# Changing a minibinder against peroxiredoxin-6

The target is peroxiredoxin-6: MSGGLLLGDEAPNFEANTTVGRIRFHDFLGDSWGILFSHPRDFTPVCTTELGRAAKLAPEFAKRNVKLIALSIDSVEDHLAWSEDINAYNCEEPTEKLPFPIIDDKNRDLAILLKDEKGMPVTARVVFVFGPDKKLKLSIFYPATTGRNFDEILRVVISLQLTAEKSVATPADWKDGDSVMVLPTIPEEEAKKLFPKGVFTKELPSGKKSLRYTP

The starting binder is: DELNRLLSDAVLQRLQVIQMRKDGEDPNSPQYKKARRRAIRMLREALAAVEAELKALEDDGDDSEEGRKRRKRLRRMARIARRRLAELER

Computed backbone of the complex, before any changes:
């Protein structure tokens, strides 16, 4: 049988029970970007720090039209009880609702459906970023012993949104606010029209003018 | 800030104690007892620090919006620490 979800694949339109009720995944996403992120188990320290960070950053995702949704094999009852620990970790009111739902995958149906690139169930620390077209744009697979950097997750989704809208690419170590690279397929005259702040070409040892930046 | 860090670390240490029991650790084992004592100490330290700052702010009587928000947050943090301590000390 085929392995997991590949870049460019359409997200499966699964139904699942969550902390906010039963959802159909494509209806949940609507016209938004979506981030589905799994964690191994509720009530564990690393997972608590991760979902705590996701909750802190939720406003930054929301203002960029990105919906967050978590997943583990724990029950909705466990997720709701655990949210009090996540909020306590953030020094917030423990009974406050988390700003994103958590999927109950106790039957492991989604963990199996969404297998990693080697065909292993997504029960560790996986991040899937879906665009508004419901297609997978990026996936990151972490081992259980490496907590995820949610500032990095935010950074990559900002890059994906920018590059989906404009004919640019983000260079290595790019941060939001840095200059971006003009795609080499864009002719100079078109680039001038697209990027009124300027296009700056750097000389390469090869003599090629493919290294172009815009603020 | 430092108070947030103290409480956050204490909350995580308590979760480690809870995790040990979920994983079947004997509550009489030296490892469990050591982890539990550490969680209690960390919660007590966080609570004491929060209460000291809360008392200082109450003595100052700053009725500004910033002062009211800070005291409200400190009261919340104290409630969290007290509840988690009570759970561990049973």
């Amino acid at each position: 049988m085929s392995g997991g979800l590949l870049l460019g694949d359409e997200a499966p339109n699964f139904e699942a029970n969550t902390t906010v009720g039963r959802i159909r995944f494509h209806d949940f996403l609507g016209d938004s970007w979506g981030i589905l992120f799994s964690h191994p188990r509720d009530f564990t320290p690393v997972c608590t720090t991760e979902l705590g960070r996701a909750a802190k950053l939720a406003p930054e995702f929301a203002k960029r039209n990105v919906k967050l949704i978590a997943l583990s094999i724990d029950s909705v009852e466990d997720h709701l009880a655990w949210s009090e620990d996540i909020n306590a970790y953030n020094c917030e009111e423990p009974t406050e609702k988390l700003p994103f739902p958590i999927i109950d995958d106790k039957n492991r149906d989604l963990a199996i459906l969404l297998k990693d690139e080697k065909g292993m169930p997504v029960t560790a620390r996986v991040v899937f970023v879906f665009g508004p077209d419901k297609k997978l744009k990026l996936s990151i697979f972490y081992p259980a012993t490496t907590g995820r950097n949610f500032d990095e997750i935010l950074r990559v989704v900002i890059s994906l949104q920018l590059t989906a809208e404009k004919s640019v690419a983000t260079p290595a170590d790019w941060k939001d606010g840095d200059s971006v690279m003009v795609l080499p397929t864009i002719p100079e005259e078109e680039a001038k029209k697209l990027f009124p702040k300027g296009v700056f070409t750097k000389e390469l040892p090869s003599g090629k003018k493919s290294l172009r930046y815009t603020p | 800030d430092e108070l947030n860090r103290l409480l956050s670390d204490a909350v995580l240490q308590r979760l480690q104690v809870i995790q040990m029991r979920k994983d079947g650790e004997d509550p009489n084992s030296p490892q469990y007892k050591k982890a539990r004592r550490r969680a209690i100490r960390m919660l007590r330290e966080a609570l004491a620090a929060v209460e000291a700052e809360l008392k200082a702010l109450e003595d100052d009587g700053d009725d500004s919006e910033e002062g009211r928000k800070r005291r409200k947050r400190l009261r919340r943090m104290a409630r969290i620490a007290r509840r988690r301590l009570a759970e561990l000390e049973r």

All structures and outcomes here are computed predictions, not measurements.

## K22F

Binder K22, in helix 1, packs against target F43. What happens when it becomes phenylalanine?

Predicted affinity falls sharply, and the candidate cannot be placed reliably on the target. No contacts are available to explain why. The starting design remains the parent, the best design so far.

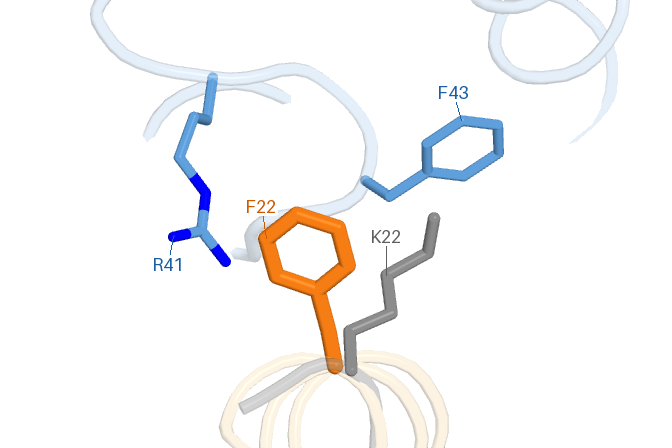
K22F is overlaid on the parent's pose near target R41 and F43, with the old side chain gray, the new one orange and target residues blue. The close-ups each come from a single predicted structure, whose polar contacts are dashed; the text counts only contacts that most of the models share.

## S8Q/R84W/R90Q

Binder S8 packs on target Y89 and hydrogen-bonds to its backbone, R84 in helix 3 forms a salt bridge with target D85, and loop residue R90 has no steady contact. How does changing them together affect binding?

The candidate is predicted to bind better and becomes the parent. Q8 keeps the serine's contacts, Q90 stays out of the interface, and W84 packs on target D85 and A88. The broad tryptophan ring may more than repay the lost salt bridge, but no change is tested alone.

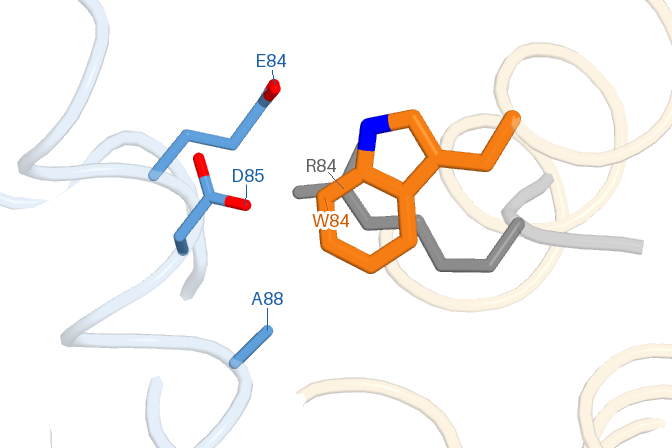
R84W is shown with target E84, D85 and A88.

## R76Y

Binder R76, in helix 3, packs on target E93 and P94, pairs with the charge of E93 and hydrogen-bonds to T95. Can tyrosine do this job?

The change is expected to reduce affinity and is dropped. Y76 only grazes target E84 and N87, while binder M77 and I80 lose contact with target P94. This acidic loop probably prefers a flexible, positive partner.

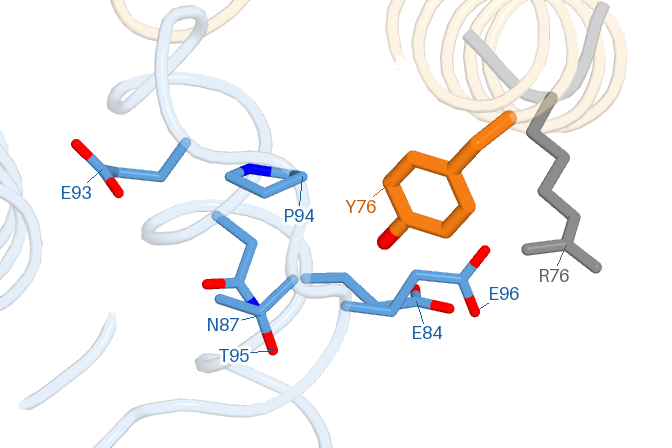
R76Y is shown with target E84, N87 and E93 through E96.

## Q19R

Binder Q19, in helix 1, rests against target T44. What does arginine do here?

Predicted affinity rises, and R19 is carried forward. It packs on target R41 despite their like charges and hydrogen-bonds to the backbone of D42. Nearby, binder I18 gains contact with target F43, and binder K22 forms a salt bridge with target D78. Arginine's reach probably helps seat this end of the helix.

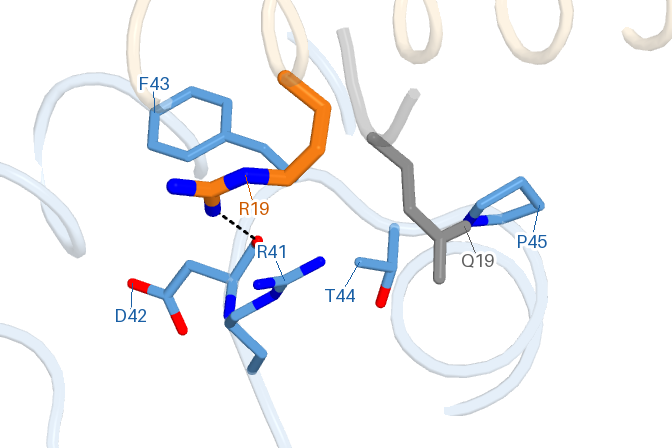
Q19R is shown beside target R41 through P45.

## L15I/R19Q/M77F

Binder L15, in helix 1, packs on target F43, T48 and D85; R19 contacts target R41 and D42; and M77, in helix 3, touches target C91. How does this combination fare?

It is predicted to bind far worse and is discarded. I15 trades target T48 for T44 and P45, Q19 returns to T44, and F77 leaves C91 and merely brushes A88. Undoing the arginine likely contributes, though the other changes may share the cost.

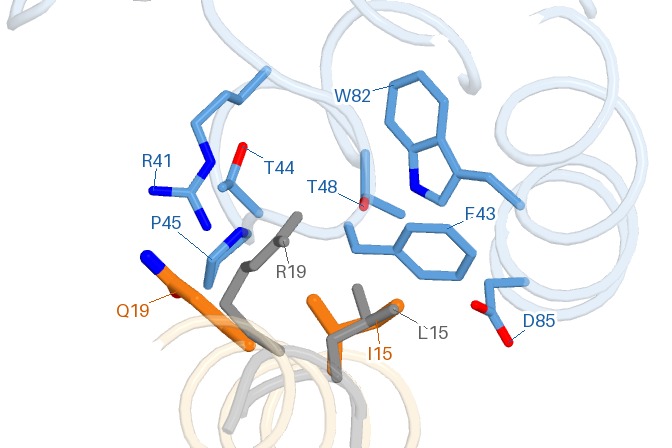
L15I and R19Q are shown with target residues including R41, F43, T44 and D85.

## K22Y/R73M/R83T

Binder K22 now contacts target F43 and D78. In helix 3, R73 lies near the like charge of target K56, and R83 forms a salt bridge with target E84. What follows from making all three neutral?

Predicted affinity drops steeply, so the parent stays. Y22 packs on and hydrogen-bonds to target D78 but leaves F43, and neither M73 nor T83 holds a steady contact. The lost salt bridges are plausible causes, although their effects cannot be separated.

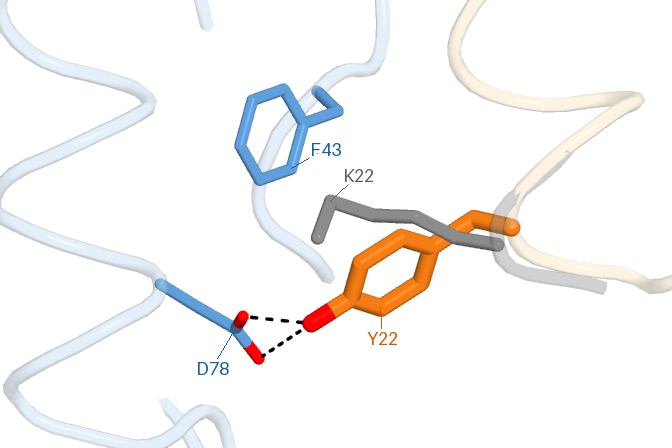
K22Y is shown with target F43 and D78.

## R19H

Binder R19 packs on target R41 and bonds to the D42 backbone. How does histidine compare?

This candidate is predicted to bind much worse and is set aside. H19 makes only glancing contact with target R41, F43 and T44. The shorter side chain apparently cannot reach the backbone as arginine does.

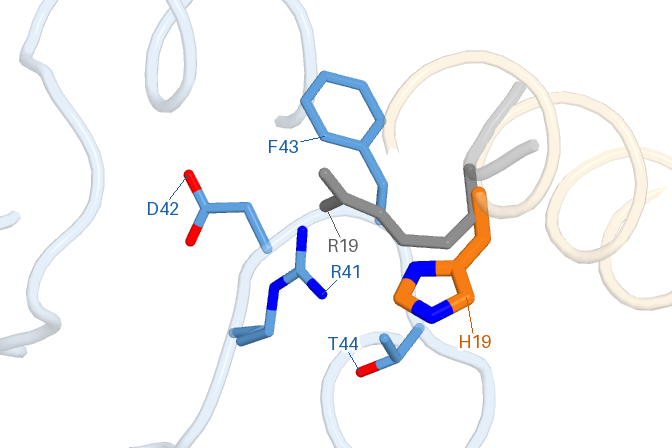
R19H is shown beside target R41 through T44.

## K22F

In this parent, binder K22 both packs on target F43 and pairs with target D78. What does phenylalanine do in this setting?

It is again expected to reduce affinity greatly, and lysine stays. F22 packs on F43 but cannot form the salt bridge. That loss is probably only part of the reason, since the same change also fares badly in the starting design, which lacks the bridge. A rigid ring may simply fit poorly here.

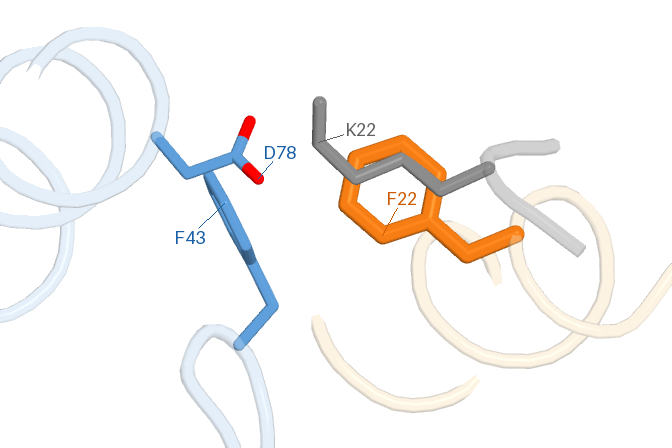
K22F is shown with target F43 and D78.

## R73A

Binder R73 sits close to the positive charge of target K56. Does trimming it to alanine matter?

Predicted affinity is about the same, and the parent is kept. A73 has no steady contact, which suggests that any repulsion from K56 costs little.

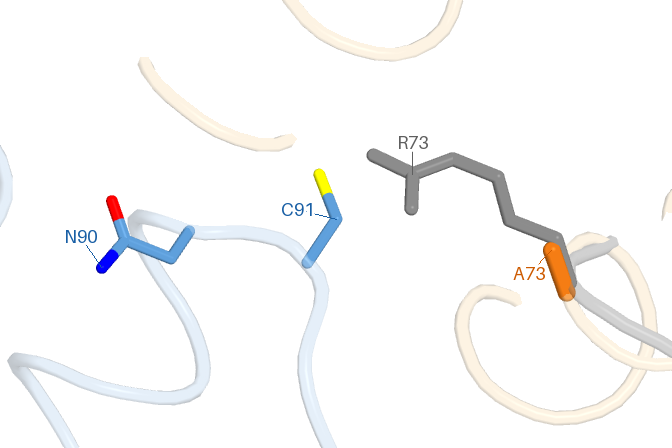
R73A is shown near target N90 and C91.

## L15M

Binder L15 lies against target F43, T48 and D85. What is the effect of a more flexible methionine?

The candidate is predicted to bind about as well as the parent and is not adopted. M15 keeps target F43 and D85 and exchanges T48 for T44, apparently an even trade between nonpolar side chains of similar size.

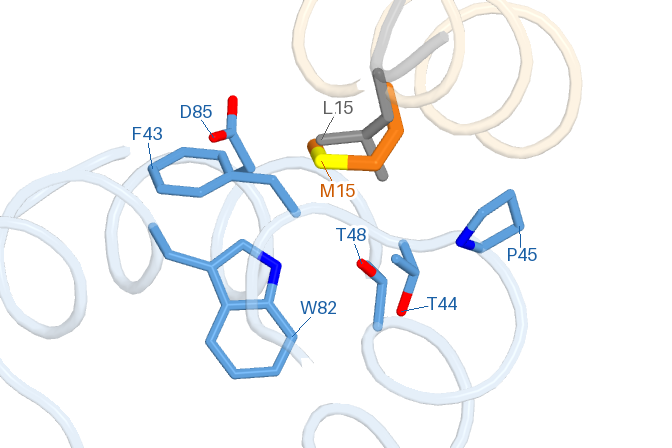
L15M is shown with target residues including F43, T44, T48 and D85.

## R14E

Binder R14, in helix 1, forms a salt bridge with target D85. What happens when its charge is reversed?

Predicted affinity falls drastically, and no reliable pose emerges. Glutamate would face another acid, so repulsion probably replaces attraction. R14 stays.

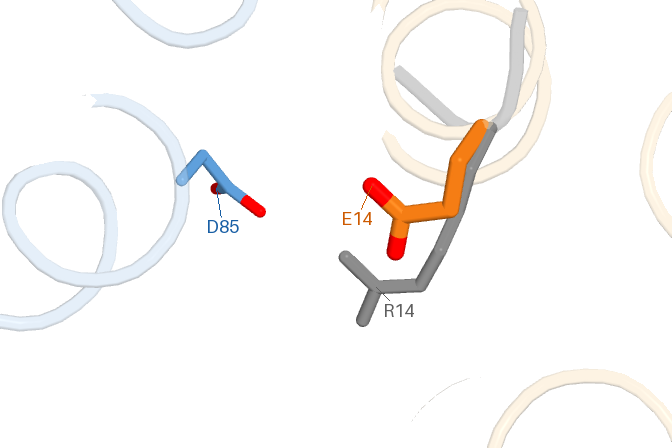
R14E is overlaid on the parent's pose beside target D85.

## L15F/R19L/R73F

Binder L15 packs on target F43, T48 and D85, R19 contacts target R41 and D42, and R73 is near target K56. How does a more hydrophobic set perform?

It is predicted to bind worse and is not kept. F15 adds target T44 and W82, L19 packs on R41 and F43, and F73 reaches C91 and P94. However, the hydrogen bond to D42 disappears, and binder V11 loses target A88. The added packing may not offset these losses, but no single change can be blamed.

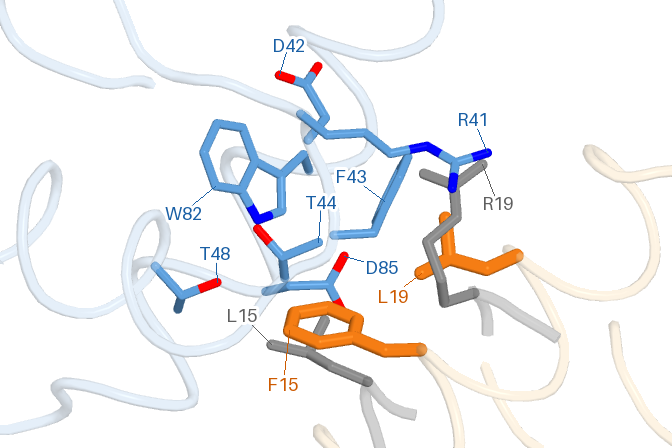
L15F and R19L are shown with target residues including R41, D42, F43 and W82.

## L15V

The parent still has L15 against target F43, T48 and D85. What does the smaller valine do?

The change is expected to enhance affinity, and this candidate becomes the parent. V15 packs on target F43, T44 and D85, while binder Q16 gains target P45 and binder R19 gains F43. Methionine touches the same residues without a predicted benefit, so valine's compactness may be what lets its neighbors settle against the target.

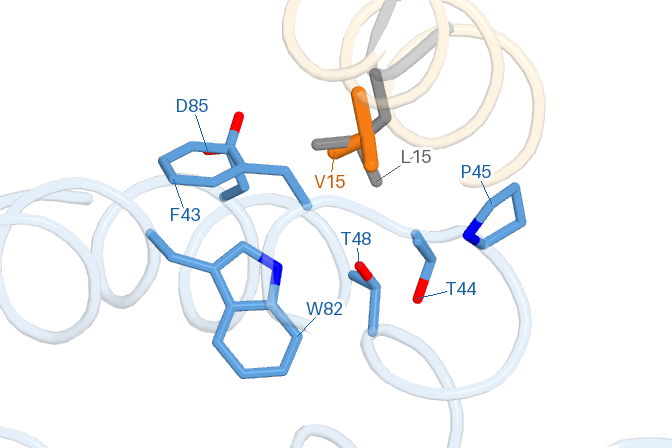
L15V is shown with target residues including F43, T44, P45 and D85.

## L12Y/V15F/D23E

Binder L12, in helix 1, packs on target P45, T48, T49 and Y89; V15 touches target F43, T44 and D85; and D23 pairs with target R41. What comes of enlarging all three?

The candidate is predicted to bind far worse, has no dependable pose and is discarded. The rings may crowd a closely packed surface, though no contacts are available to confirm this or single out a change.

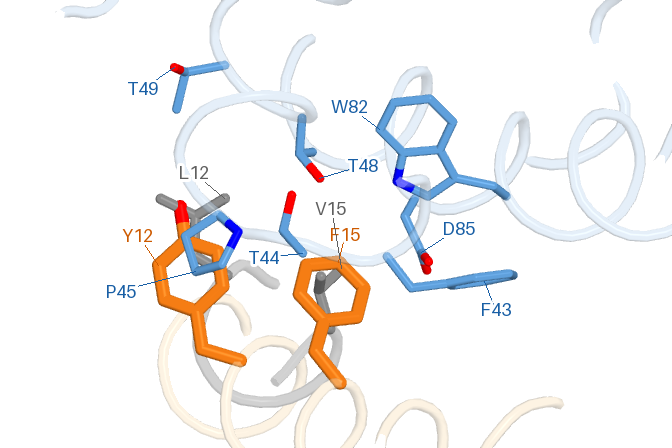
V15F and L12Y are shown with target residues including F43, P45, T48 and T49.

## R73K

Binder R73 remains near target K56. Does the kind of positive side chain make a difference?

Predicted affinity is essentially unchanged, so the parent stands. K73 only skims target C91. Together with the alanine result, this suggests that the position contributes little.

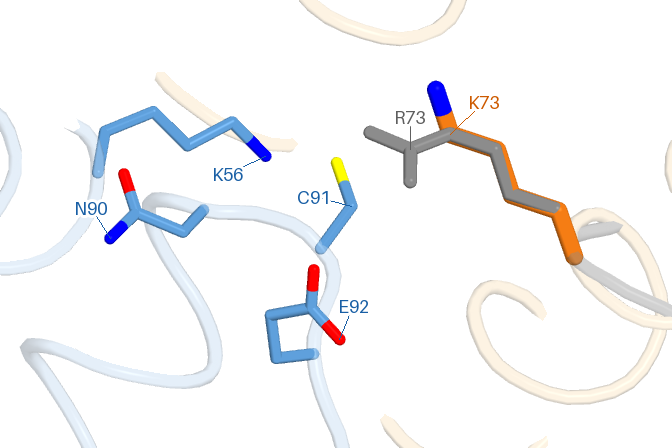
R73K is shown with target K56, N90, C91 and E92.

## L7F/V11I/R19E

In helix 1, binder L7 lightly touches target A88 and C91, and V11 packs on target D85, A88 and Y89. R19 bonds to the target's D42 backbone and packs on F43 and T44, close to R41. What do two larger side chains and a charge reversal bring?

They are expected to reduce affinity substantially and are dropped. F7 packs on target C91, I11 retains only A88, and E19 forms a salt bridge with R41 while losing D42 and F43. The new charge pair does not rescue the combination, perhaps because backbone bonding and close packing matter more.

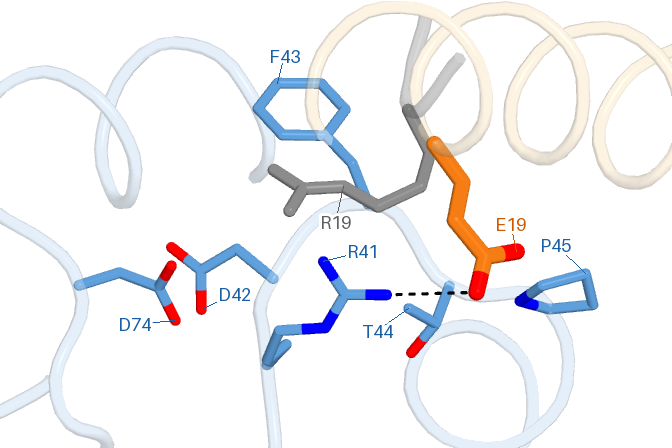
R19E is shown with target R41 through P45 and D74.

## E25V

Binder E25 lies in a loop with no steady target contact. What does valine change?

Predicted affinity holds about level, and the parent is retained. V25 makes no steady contact either, which probably explains the lack of effect.

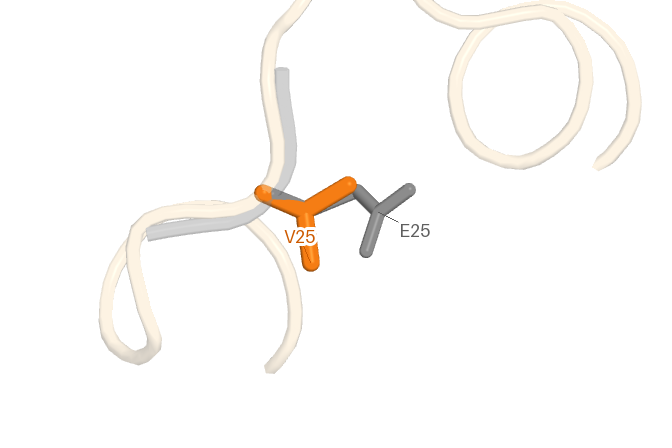
E25V is shown, with no target residue near enough to draw.

## A48V

Binder A48, in helix 2, has no lasting contact with the target. Does added bulk there affect binding?

The candidate is predicted to bind much like the parent and is not adopted. V48 also stays clear of the target, and the extra bulk appears to be tolerated.

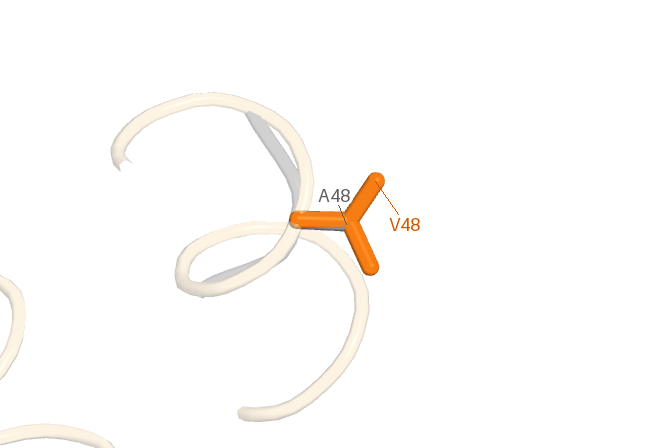
A48V is shown, with no target residue within drawing range.

## S8Q/L15V/Q19R/R84W/R90Q

The best design overall carries these changes and is predicted to bind far better than the start, with a confidently modelled interface.

Its sequence is: DELNRLLQDAVLQRVQVIRMRKDGEDPNSPQYKKARRRAIRMLREALAAVEAELKALEDDGDDSEEGRKRRKRLRRMARIARRWLAELEQ

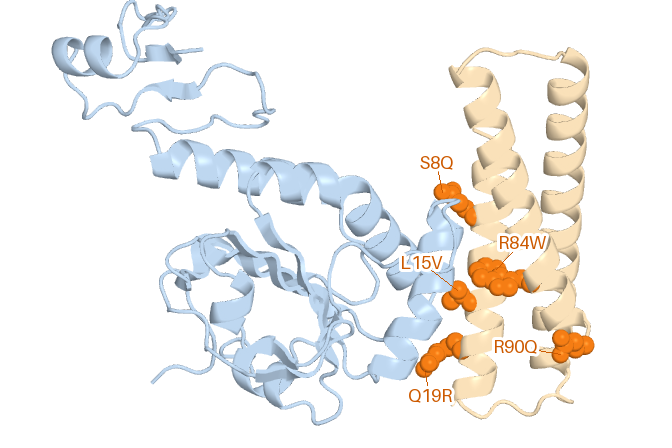
The final complex shows the target in pale blue, the binder in pale orange and the changed side chains as orange spheres.

## What this target wants

The predictions favor a binder whose helices 1 and 3 carry the interface. Helix 1 lays aliphatic V11, L12 and V15 across target F43, T44, P45, T48, T49, D85, A88 and Y89, with compact valine the best tested at position 15. In helix 3, I80 and W84 pack around target A88, although tryptophan's individual contribution is unproven.

Long, positive side chains are favored around this packing: binder R14 for target D85, K22 for F43 and D78, R76 for the acidic E92 and E93 loop, and R19 for the D42 backbone, despite neighboring R41.

The predictions argue against an acid at binder position 14, histidine at 19, and aromatic rings at 22 or 76. Combinations that enlarge the nonpolar residues of helix 1 also fare poorly. Binder positions 25, 48 and 73 tolerate the single changes tested but show no predicted gain.